The target is GroES, the bacterial co-chaperonin.

Target sequence: MKKQSNKNIKIQPLADRVLVKPEENSDEKSPSGIIIPDTAQKEKPERGEVIAVGPGKRGDDNELIPVGVKVGDTVMFSKYGYDEVKIGEEEYYIINESNILAIIK

Starting minibinder sequence: SNYYKNKEYQNAAIIYDEDTGRFDLIFIRDGPESYPNVTKEEAIEVLREYGPDFEVDIAIKILDELEEEAQ

Predicted structure:
Amino acid sequence: MKKQSNKNIKIQPLADRVLVKPEENSDEKSPSGIIIPDTAQKEKPERGEVIAVGPGKRGDDNELIPVGVKVGDTVMFSKYGYDEVKIGEEEYYIINESNILAIIK
Amino acid sequence: SNYYKNKEYQNAAIIYDEDTGRFDLIFIRDGPESYPNVTKEEAIEVLREYGPDFEVDIAIKILDELEEEAQ
Repeated sequence: MKKQSNKNIKIQPLADRVLVKPEENSDEKSPSGIIIPDTAQKEKPERGEVIAVGPGKRGDDNELIPVGVKVGDTVMFSKYGYDEVKIGEEEYYIINESNILAIIK
Repeated sequence: SNYYKNKEYQNAAIIYDEDTGRFDLIFIRDGPESYPNVTKEEAIEVLREYGPDFEVDIAIKILDELEEEAQ
């Protein structure tokens, strides 16, 4: 049995989708050490690093319109309409480019 | 026939395992819909059957590119 885990997995979004690695919500601790989770405020914009980008979508003239972010960008995005992908212990989101609110360099 | 003519594809992706040379195709709509651990030829069949409403030829090129990058 191999214990190991050098997984050589590549995730490539299609169309105008973007793969992001979300920043985890930080745990919030009281002075007594009790963890107060960052709540169910699900409408708060999230931040993450762009890991991969889709090839783009077709415009009205059938031209390929590339995605407007690049691998390595940090973005703010709306989490509505995203889906989670897990590989091993790593958690990623696939989002529409249209849900990206801002690029944070 | 045009099975998926107006199908909504939310957050579609291709996953490539460089160790096995196999693909997972993931189409996420009302829950995960995946075709795990397929060969490239099988992936092409799935992409063509899901039909003309997404960029099949571009997706097939992505399969090729993922294999090339693993070399």

All the structures and outcomes here are model predictions, and none has been checked by experiment.

The first trial swaps the binder's isoleucine 14 to valine and glutamate 18 to aspartate. Ile14, in the first strand, pairs backbones with the target's Gln12 and packs on its Leu14; Glu18, in the following loop, pairs with the target's Asn8 and forms a salt bridge to its Lys10. Probably, the swaps leave the binder holding on less tightly. Valine keeps the old contacts, but aspartate loses Lys10, so its shorter reach is the likelier cause.

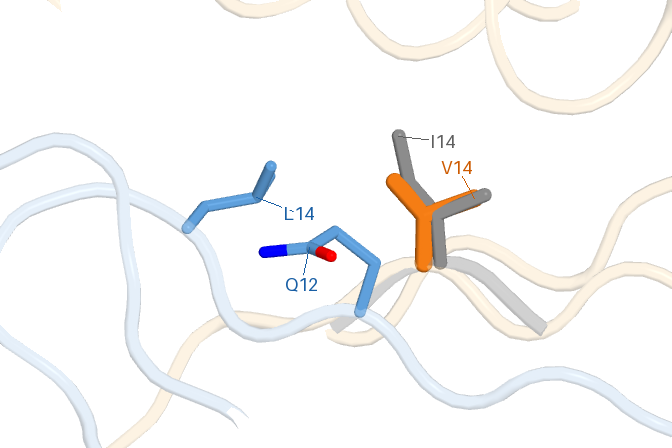
Isoleucine 14 to valine near the target's Gln12 and Leu14, with the old side chain gray, the new one orange and target residues blue. Dashes in these pictures mark polar contacts in a single prediction; the discussion ignores those that don't recur across predictions.

Next come glutamate 55 to lysine and alanine 59 to isoleucine. Glu55, in a loop, forms a salt bridge with the target's Arg58, while Ala59, in the third helix, grazes its Leu14. Predicted affinity drops sharply. No reliable complex emerges; charge repulsion from Arg58 or crowding by the isoleucine could be responsible.

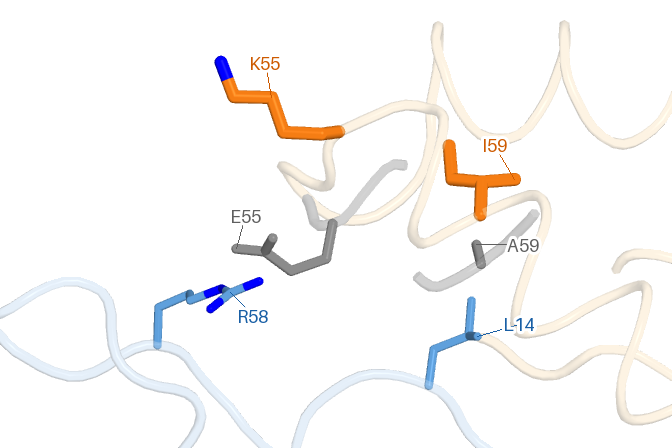
Glutamate 55 to lysine and alanine 59 to isoleucine, overlaid on the earlier pose by the target's Leu14 and Arg58.

The starting design, still the reference, now takes isoleucine 15 to asparagine and aspartate 19 to tyrosine. Ile15 lies against the target's Ile11 and Ile87, and Asp19 hydrogen-bonds to its Asn8. Carrying these, the binder is probably much weaker. The model cannot place it with confidence, plausibly because a polar amide suits that greasy patch poorly, though losing Asp19 may also matter.

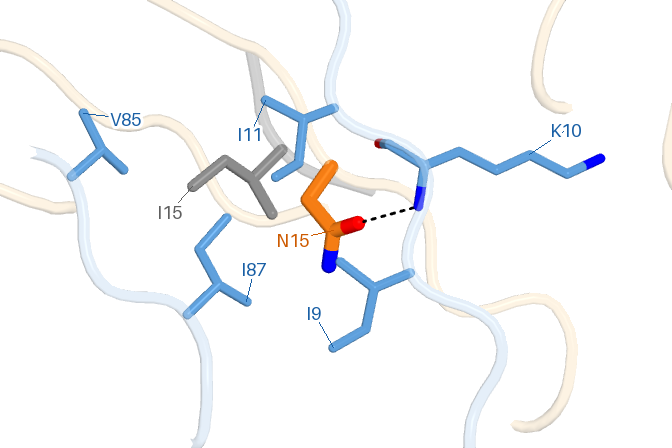
Isoleucine 15 to asparagine near the target's Ile9, Ile11, Val85 and Ile87.

Trial 4 changes glutamine 10 to arginine and alanine 13 to leucine, both in the first strand. Gln10 only brushes the target's Arg17 and Asp83, and Ala13 its Gln12, Pro13, Leu14 and Ile94. The computed effect on binding is favorable, and this becomes the reference. Arg10 makes only glancing contact, but Leu13 settles against the target's Pro13, Val85 and Ile94, suggesting that it fills hydrophobic space alanine left empty.

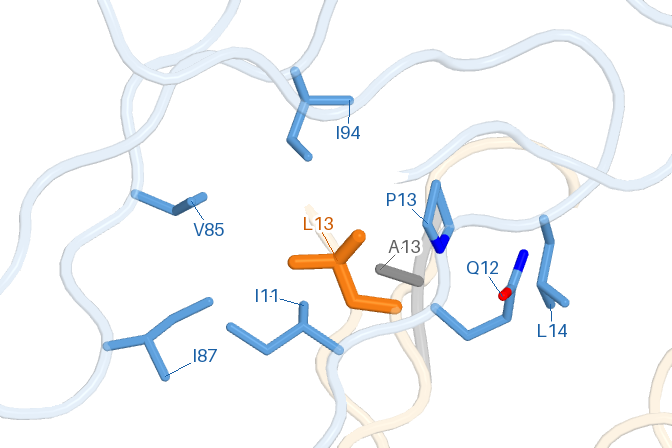
Alanine 13 to leucine among the target's Pro13, Val85 and Ile94.

On that background come asparagine 11 to tryptophan, leucine 13 to phenylalanine and threonine 20 to methionine. Asn11 here hydrogen-bonds to the target's Arg17, Leu13 has the packing just described, and Thr20 has no lasting partner. With these, the binder is predicted to grip worse. Trp11 spreads over the target's Arg17, Tyr82, Asp83 and Ile94 through Asn96, and Phe13 keeps leucine's partners, so the contacts don't explain the loss.

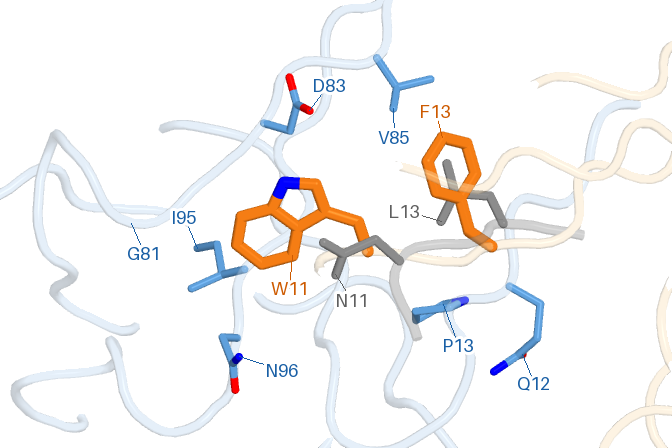
Leucine 13 to phenylalanine and asparagine 11 to tryptophan near the target's Pro13, Asp83, Val85 and Asn96.

Trial 6 tries lysine 7 to glutamine and isoleucine 14 to histidine. Lys7, in the first helix, skims the target's Arg17, while Ile14 pairs with its Gln12 and covers its Leu14. Binding is probably far looser. There is no trustworthy pose, and I suspect the polar ring, placed in the middle of the paired strand against a leucine.

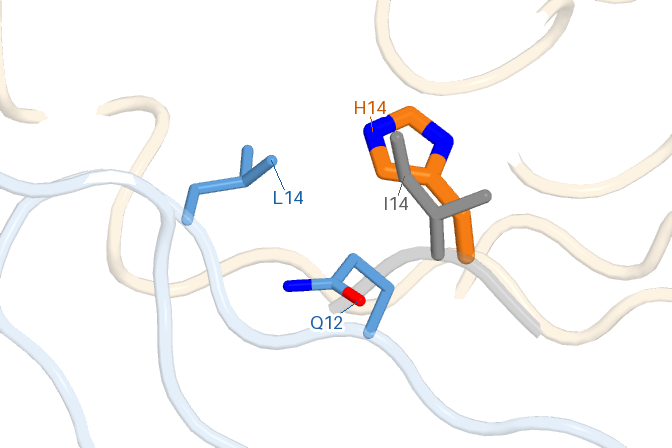
Isoleucine 14 to histidine beside the target's Gln12 and Leu14.

Two loop swaps follow, aspartate 19 to glycine and phenylalanine 54 to methionine. Asp19 bonds to the target's Asn8, and Phe54 rests on its Arg58. The affinity prediction falls steeply. Again the binder finds no convincing position. Glycine gives up a hydrogen bond and may loosen its loop, while methionine offers arginine no aromatic face; either could hurt.

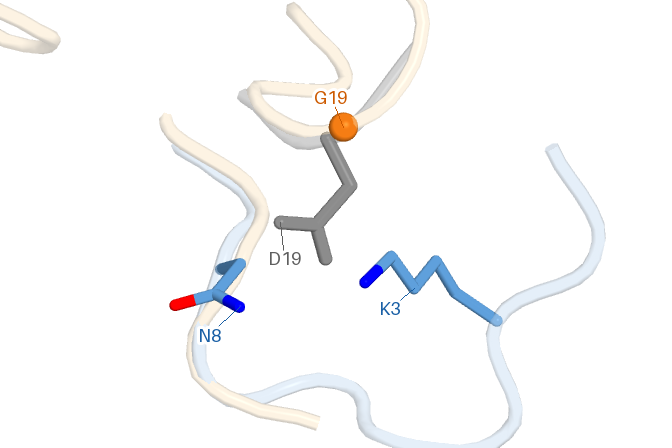
Aspartate 19 to glycine, overlaid on the earlier pose near the target's Lys3 and Asn8.

Trial 8 swaps glycine 51 to valine and isoleucine 62 to methionine. Gly51 sits in a loop with no steady partner, and Ile62, in the third helix, meets the target's Gln12 and Pro55. This version is probably the stronger binder, and it takes over as the reference. The swapped positions gain no partners, but the binder's Arg10 adds a backbone hydrogen bond to the target's Arg17, and its Phe54 adds one to Arg58. The binder may simply seat better.

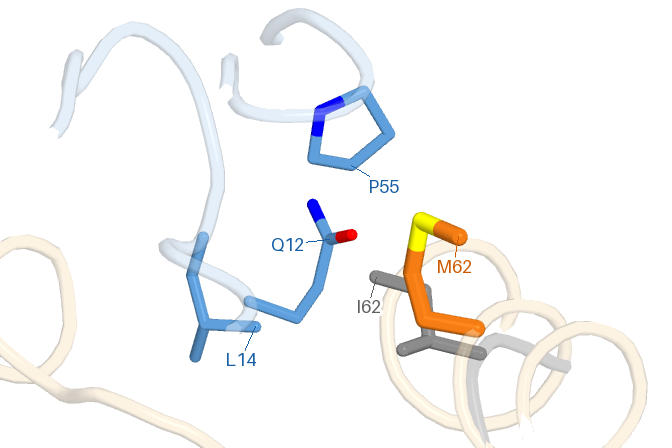
Isoleucine 62 to methionine by the target's Gln12, Leu14 and Pro55.

Then we have phenylalanine 54 to tyrosine, glutamate 55 to leucine and isoleucine 58 to glutamate. All three original residues touch the target's Arg58, with Glu55 also reaching its Lys57 and Ile58 its Pro55. The model's verdict on binding is strongly unfavorable. Glu58 forms a salt bridge to Arg58, but Tyr54 disengages, Leu55 moves to the target's Ala15, and the binder's Ala12 comes off the target's Leu14. The loop's displacement may outweigh the new charge pair.

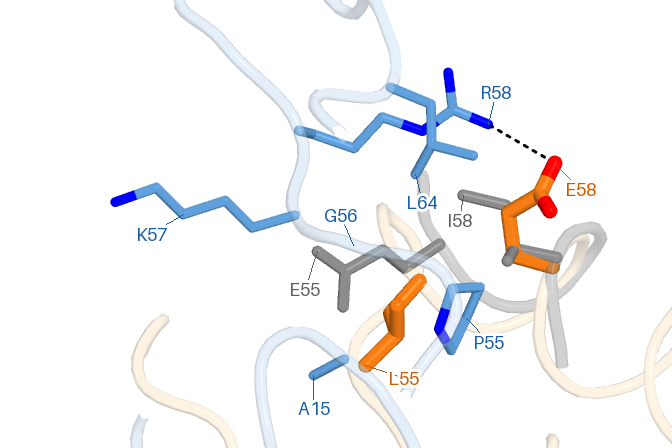
Isoleucine 58 to glutamate and glutamate 55 to leucine near the target's Ala15, Pro55 and Arg58.

Trial 10 brings leucine 13 to tryptophan, phenylalanine 54 to leucine and aspartate 57 to asparagine. Leu13 nestles among the target's Ile11, Pro13, Leu19, Val85 and Ile94; Phe54 leans on its Arg58, and Asp57 forms a salt bridge there. With these, the modelled grip is far worse. No dependable complex forms. Tryptophan may overfill the pocket, though the other swaps also remove a ring and a charge beside Arg58.

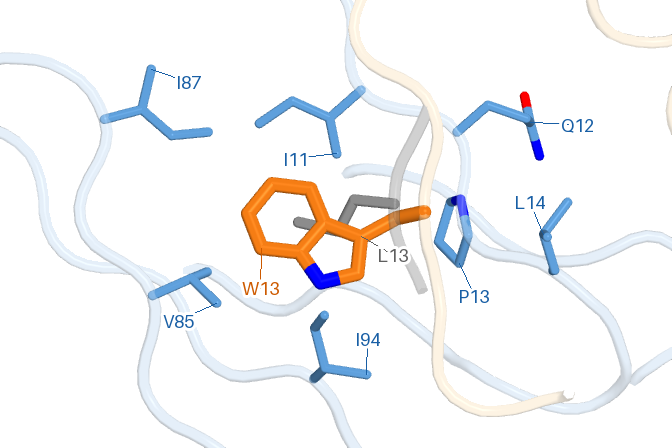
Leucine 13 to tryptophan among the target's Ile11, Pro13, Val85 and Ile94.

The next trial changes aspartate 24, isoleucine 44 and isoleucine 58 each to glutamate. Asp24, in the second strand, and Ile44, in the second helix, make no steady contact; Ile58 lies on the target's Pro55 and Arg58. Probably, the binder now holds more tightly, and all three swaps enter the reference. Glu58 packs on the target's Pro55 and Leu64 and forms a salt bridge to its Arg58, while the binder's Tyr9 gains a backbone bond to the target's Arg17. The salt bridge is an appealing explanation, although it is not isolated and did not rescue trial 9.

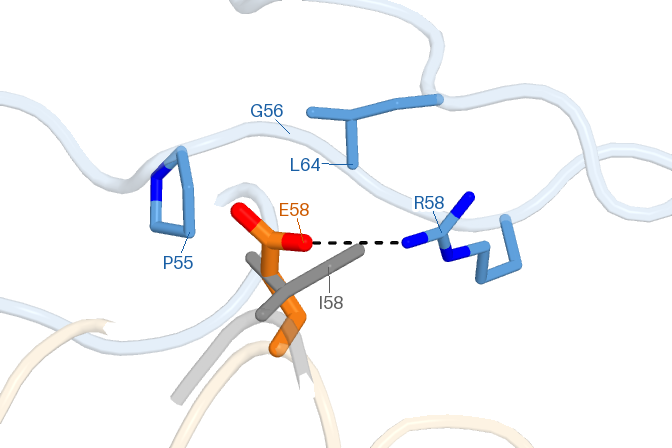
Isoleucine 58 to glutamate beside the target's Pro55, Arg58 and Leu64.

Trial 12 takes arginine 10 and glutamate 55 each to aspartate. Arg10 now has a salt bridge to the target's Asp83 besides its backbone bond to Arg17, and Glu55 just skirts the target's Leu14 and Ala15. Computed affinity is far lower. Asp55 picks up a salt bridge to the target's Arg58, but Asp10 loses Asp83, and facing that acid with another acid is the likely cost.

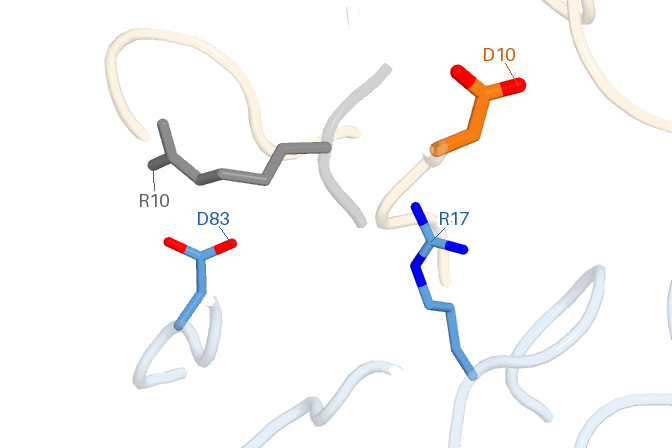
Arginine 10 to aspartate near the target's Arg17 and Asp83.

Now serine 34 goes to threonine and phenylalanine 54 to tyrosine. Ser34, in the third strand, has no regular partner, while Phe54 lies against the target's Arg58. The result is probably no different a binder from the reference, which stays. Tyr54 keeps the contact, so either ring seems to serve.

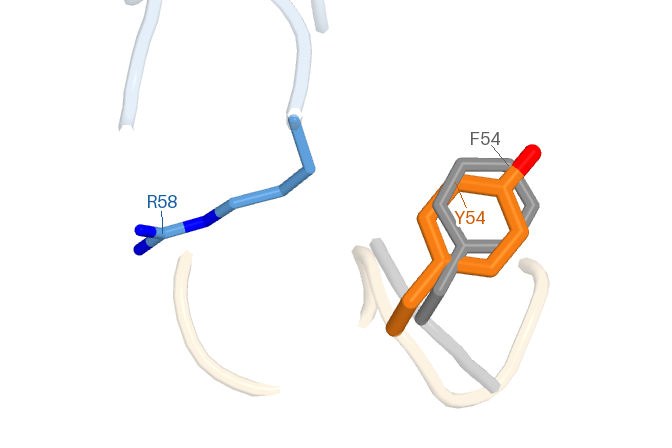
Phenylalanine 54 to tyrosine beside the target's Arg58.

Trial 14 pairs phenylalanine 54 to tyrosine with glutamate 55 to leucine. Phe54 starts on the target's Arg58, and Glu55 at the fringe of its Leu14 and Ala15. The predicted effect on binding is unfavorable. As in trial 9, Leu55 settles on Ala15 and Tyr54 lets go; the binder's Tyr9 and Arg10 also lose their bonds to the target's Arg17. Since tyrosine was just tolerated, leucine probably drives the shift.

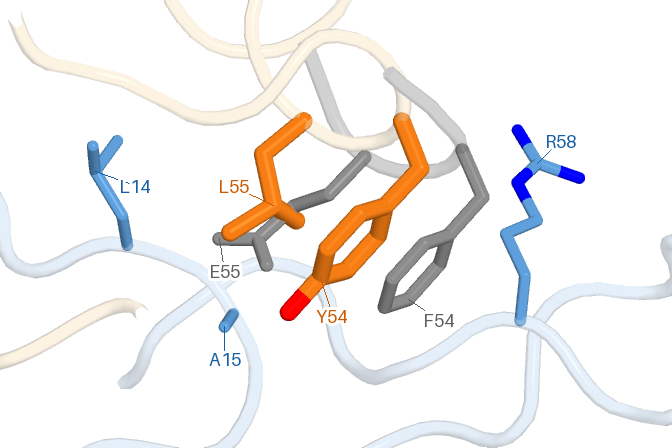
Glutamate 55 to leucine and phenylalanine 54 to tyrosine near the target's Leu14, Ala15 and Arg58.

Next are tyrosine 35 to phenylalanine, in the third strand, and glutamate 49 to aspartate, in the second helix. Neither original residue steadily touches the target. With these, the binder is expected to grip about the same, and the reference stands. The replacements are conservative and also stay clear, which presumably accounts for it.

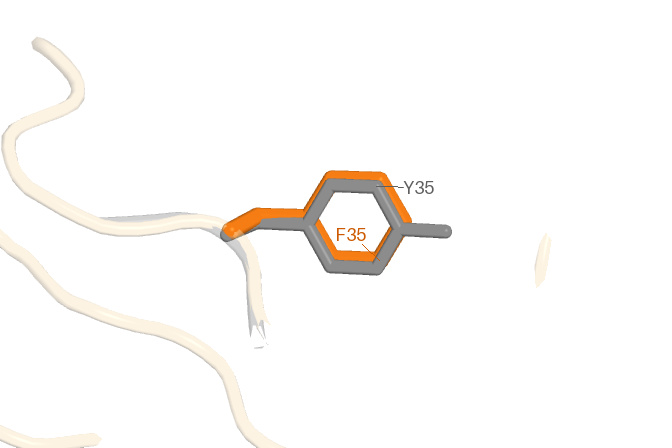
Tyrosine 35 to phenylalanine, with no target residue near enough to draw.

Trial 16 combines tyrosine 4 to proline with phenylalanine 54 to tyrosine. Tyr4, in the first helix, has no stable contact, and Phe54 sits on the target's Arg58. Binding is probably just as tight, so neither swap is kept. Tyr54 holds its contact, and proline may be tolerated because it falls so early in the helix.

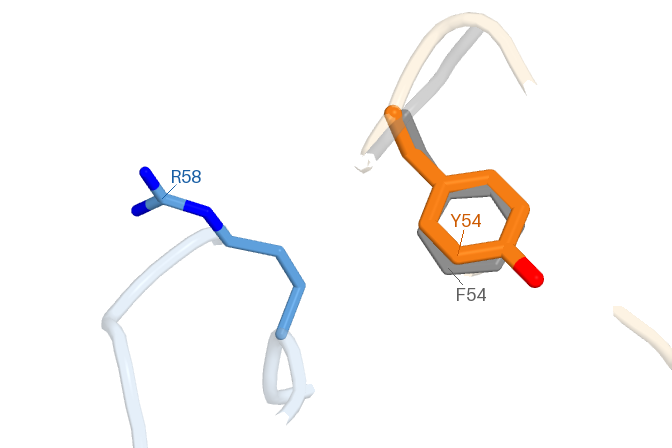
Phenylalanine 54 to tyrosine against the target's Arg58.

Then come arginine 10 to leucine, glutamate 58 to lysine and methionine 62 to alanine. Arg10 forms a salt bridge with the target's Asp83, Glu58 one with its Arg58, and Met62 covers its Gln12 and Pro55. Modelled affinity goes down. Leu10 shifts to the target's Ala15, Lys58 puts positive charge beside Arg58, and Ala62 scarcely reaches Gln12. Any of these could contribute.

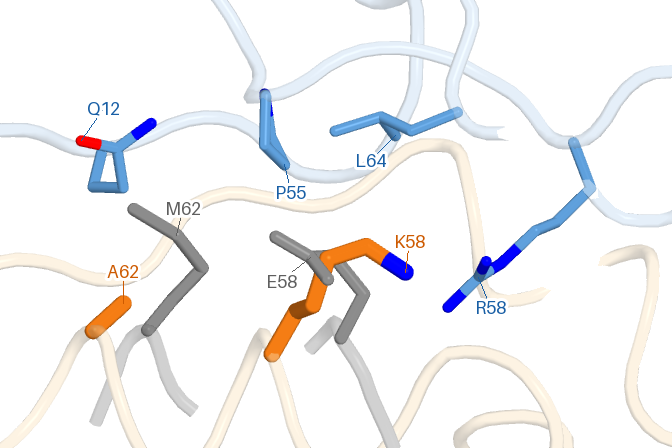
Glutamate 58 to lysine and methionine 62 to alanine near the target's Gln12, Pro55, Arg58 and Leu64.

Trial 18 swaps lysine 61 to arginine and glutamate 67 to isoleucine, both third-helix positions without steady target contact. The variant is probably about as strong as the reference, which remains. Arg61 approaches the target's like-charged Arg58 and the binder's Phe54 slips off it, apparently at little cost.

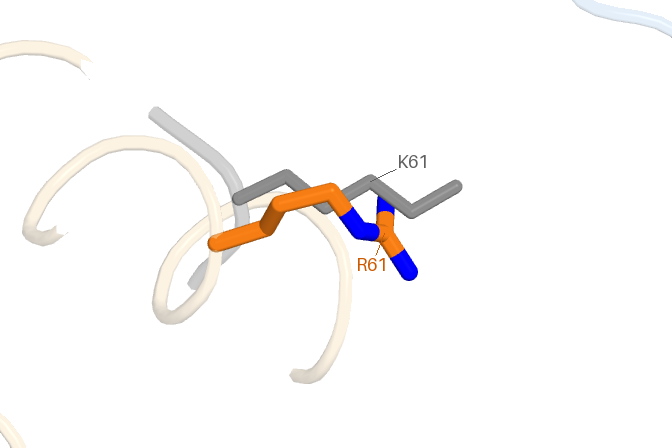
Lysine 61 to arginine, with no target residue drawn.

Trial 19 changes tyrosine 16 to tryptophan and glutamate 58 to leucine. Tyr16 pairs backbones with the target's Lys10, and Glu58 engages its Pro55, Leu64 and Arg58. The prediction for binding is strongly unfavorable. Trp16 keeps the pairing and packs on Lys10, but the binder's Glu18 stops packing there, its Tyr9 loses the target's Leu14 and Arg17, and Leu58 cannot form the salt bridge. Lost charge pairing and an intruding ring are both plausible causes.

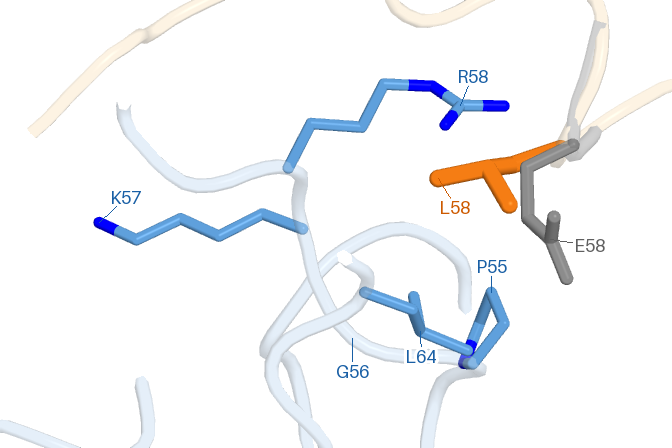
Glutamate 58 to leucine beside the target's Pro55, Arg58 and Leu64.

The best design overall is the one from trial 11, predicted to bind far better than the start through a confidently modelled interface. It carries Arg10, Leu13, Glu24, Glu44, Val51, Glu58 and Met62.

Final sequence: SNYYKNKEYRNALIIYDEDTGRFELIFIRDGPESYPNVTKEEAEEVLREYVPDFEVDEAIKMLDELEEEAQ

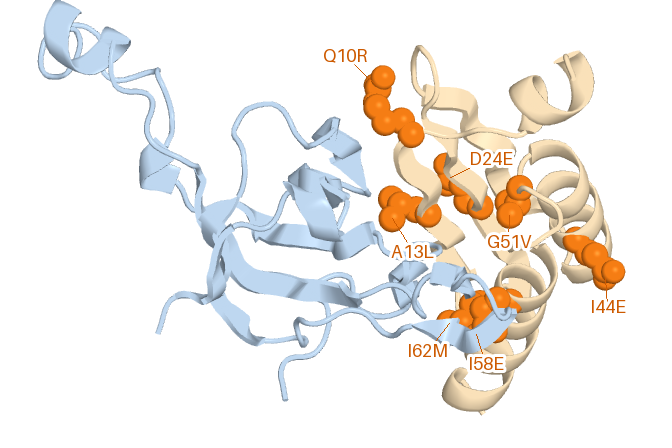
The final complex, with the target pale blue, the binder pale orange and side chains that differ from the start as orange spheres.

For this target, the predictions favor a paired strand, with the backbones of binder residues 12, 14, 16 and 18 bonded to the target's Leu14, Gln12, Lys10 and Asn8. Along it they favor aliphatic side chains: leucine at 13 for the pocket around the target's Pro13 and Ile94, isoleucine at 14 over its Leu14, and isoleucine at 15 against its Ile9 and Ile87. Polar residues hold the ends, with the binder's Arg10 and Asn11 facing the target's Asp83 and Arg17, and its Glu18 and Asp19 meeting Lys10 and Asn8. Beside the strand, the target's Arg58 and Pro55 appear best served by phenylalanine or tyrosine at binder position 54, glutamate at 58 and methionine at 62.

The predictions disfavor polar residues at binder positions 14 and 15, large rings at 11 and 13, tryptophan at 16, an acid at 10, a shorter acid at 18, lysine or leucine at 55 and 58, and giving up Asp19. Every swap was made alongside others, so these single-position preferences remain inferences.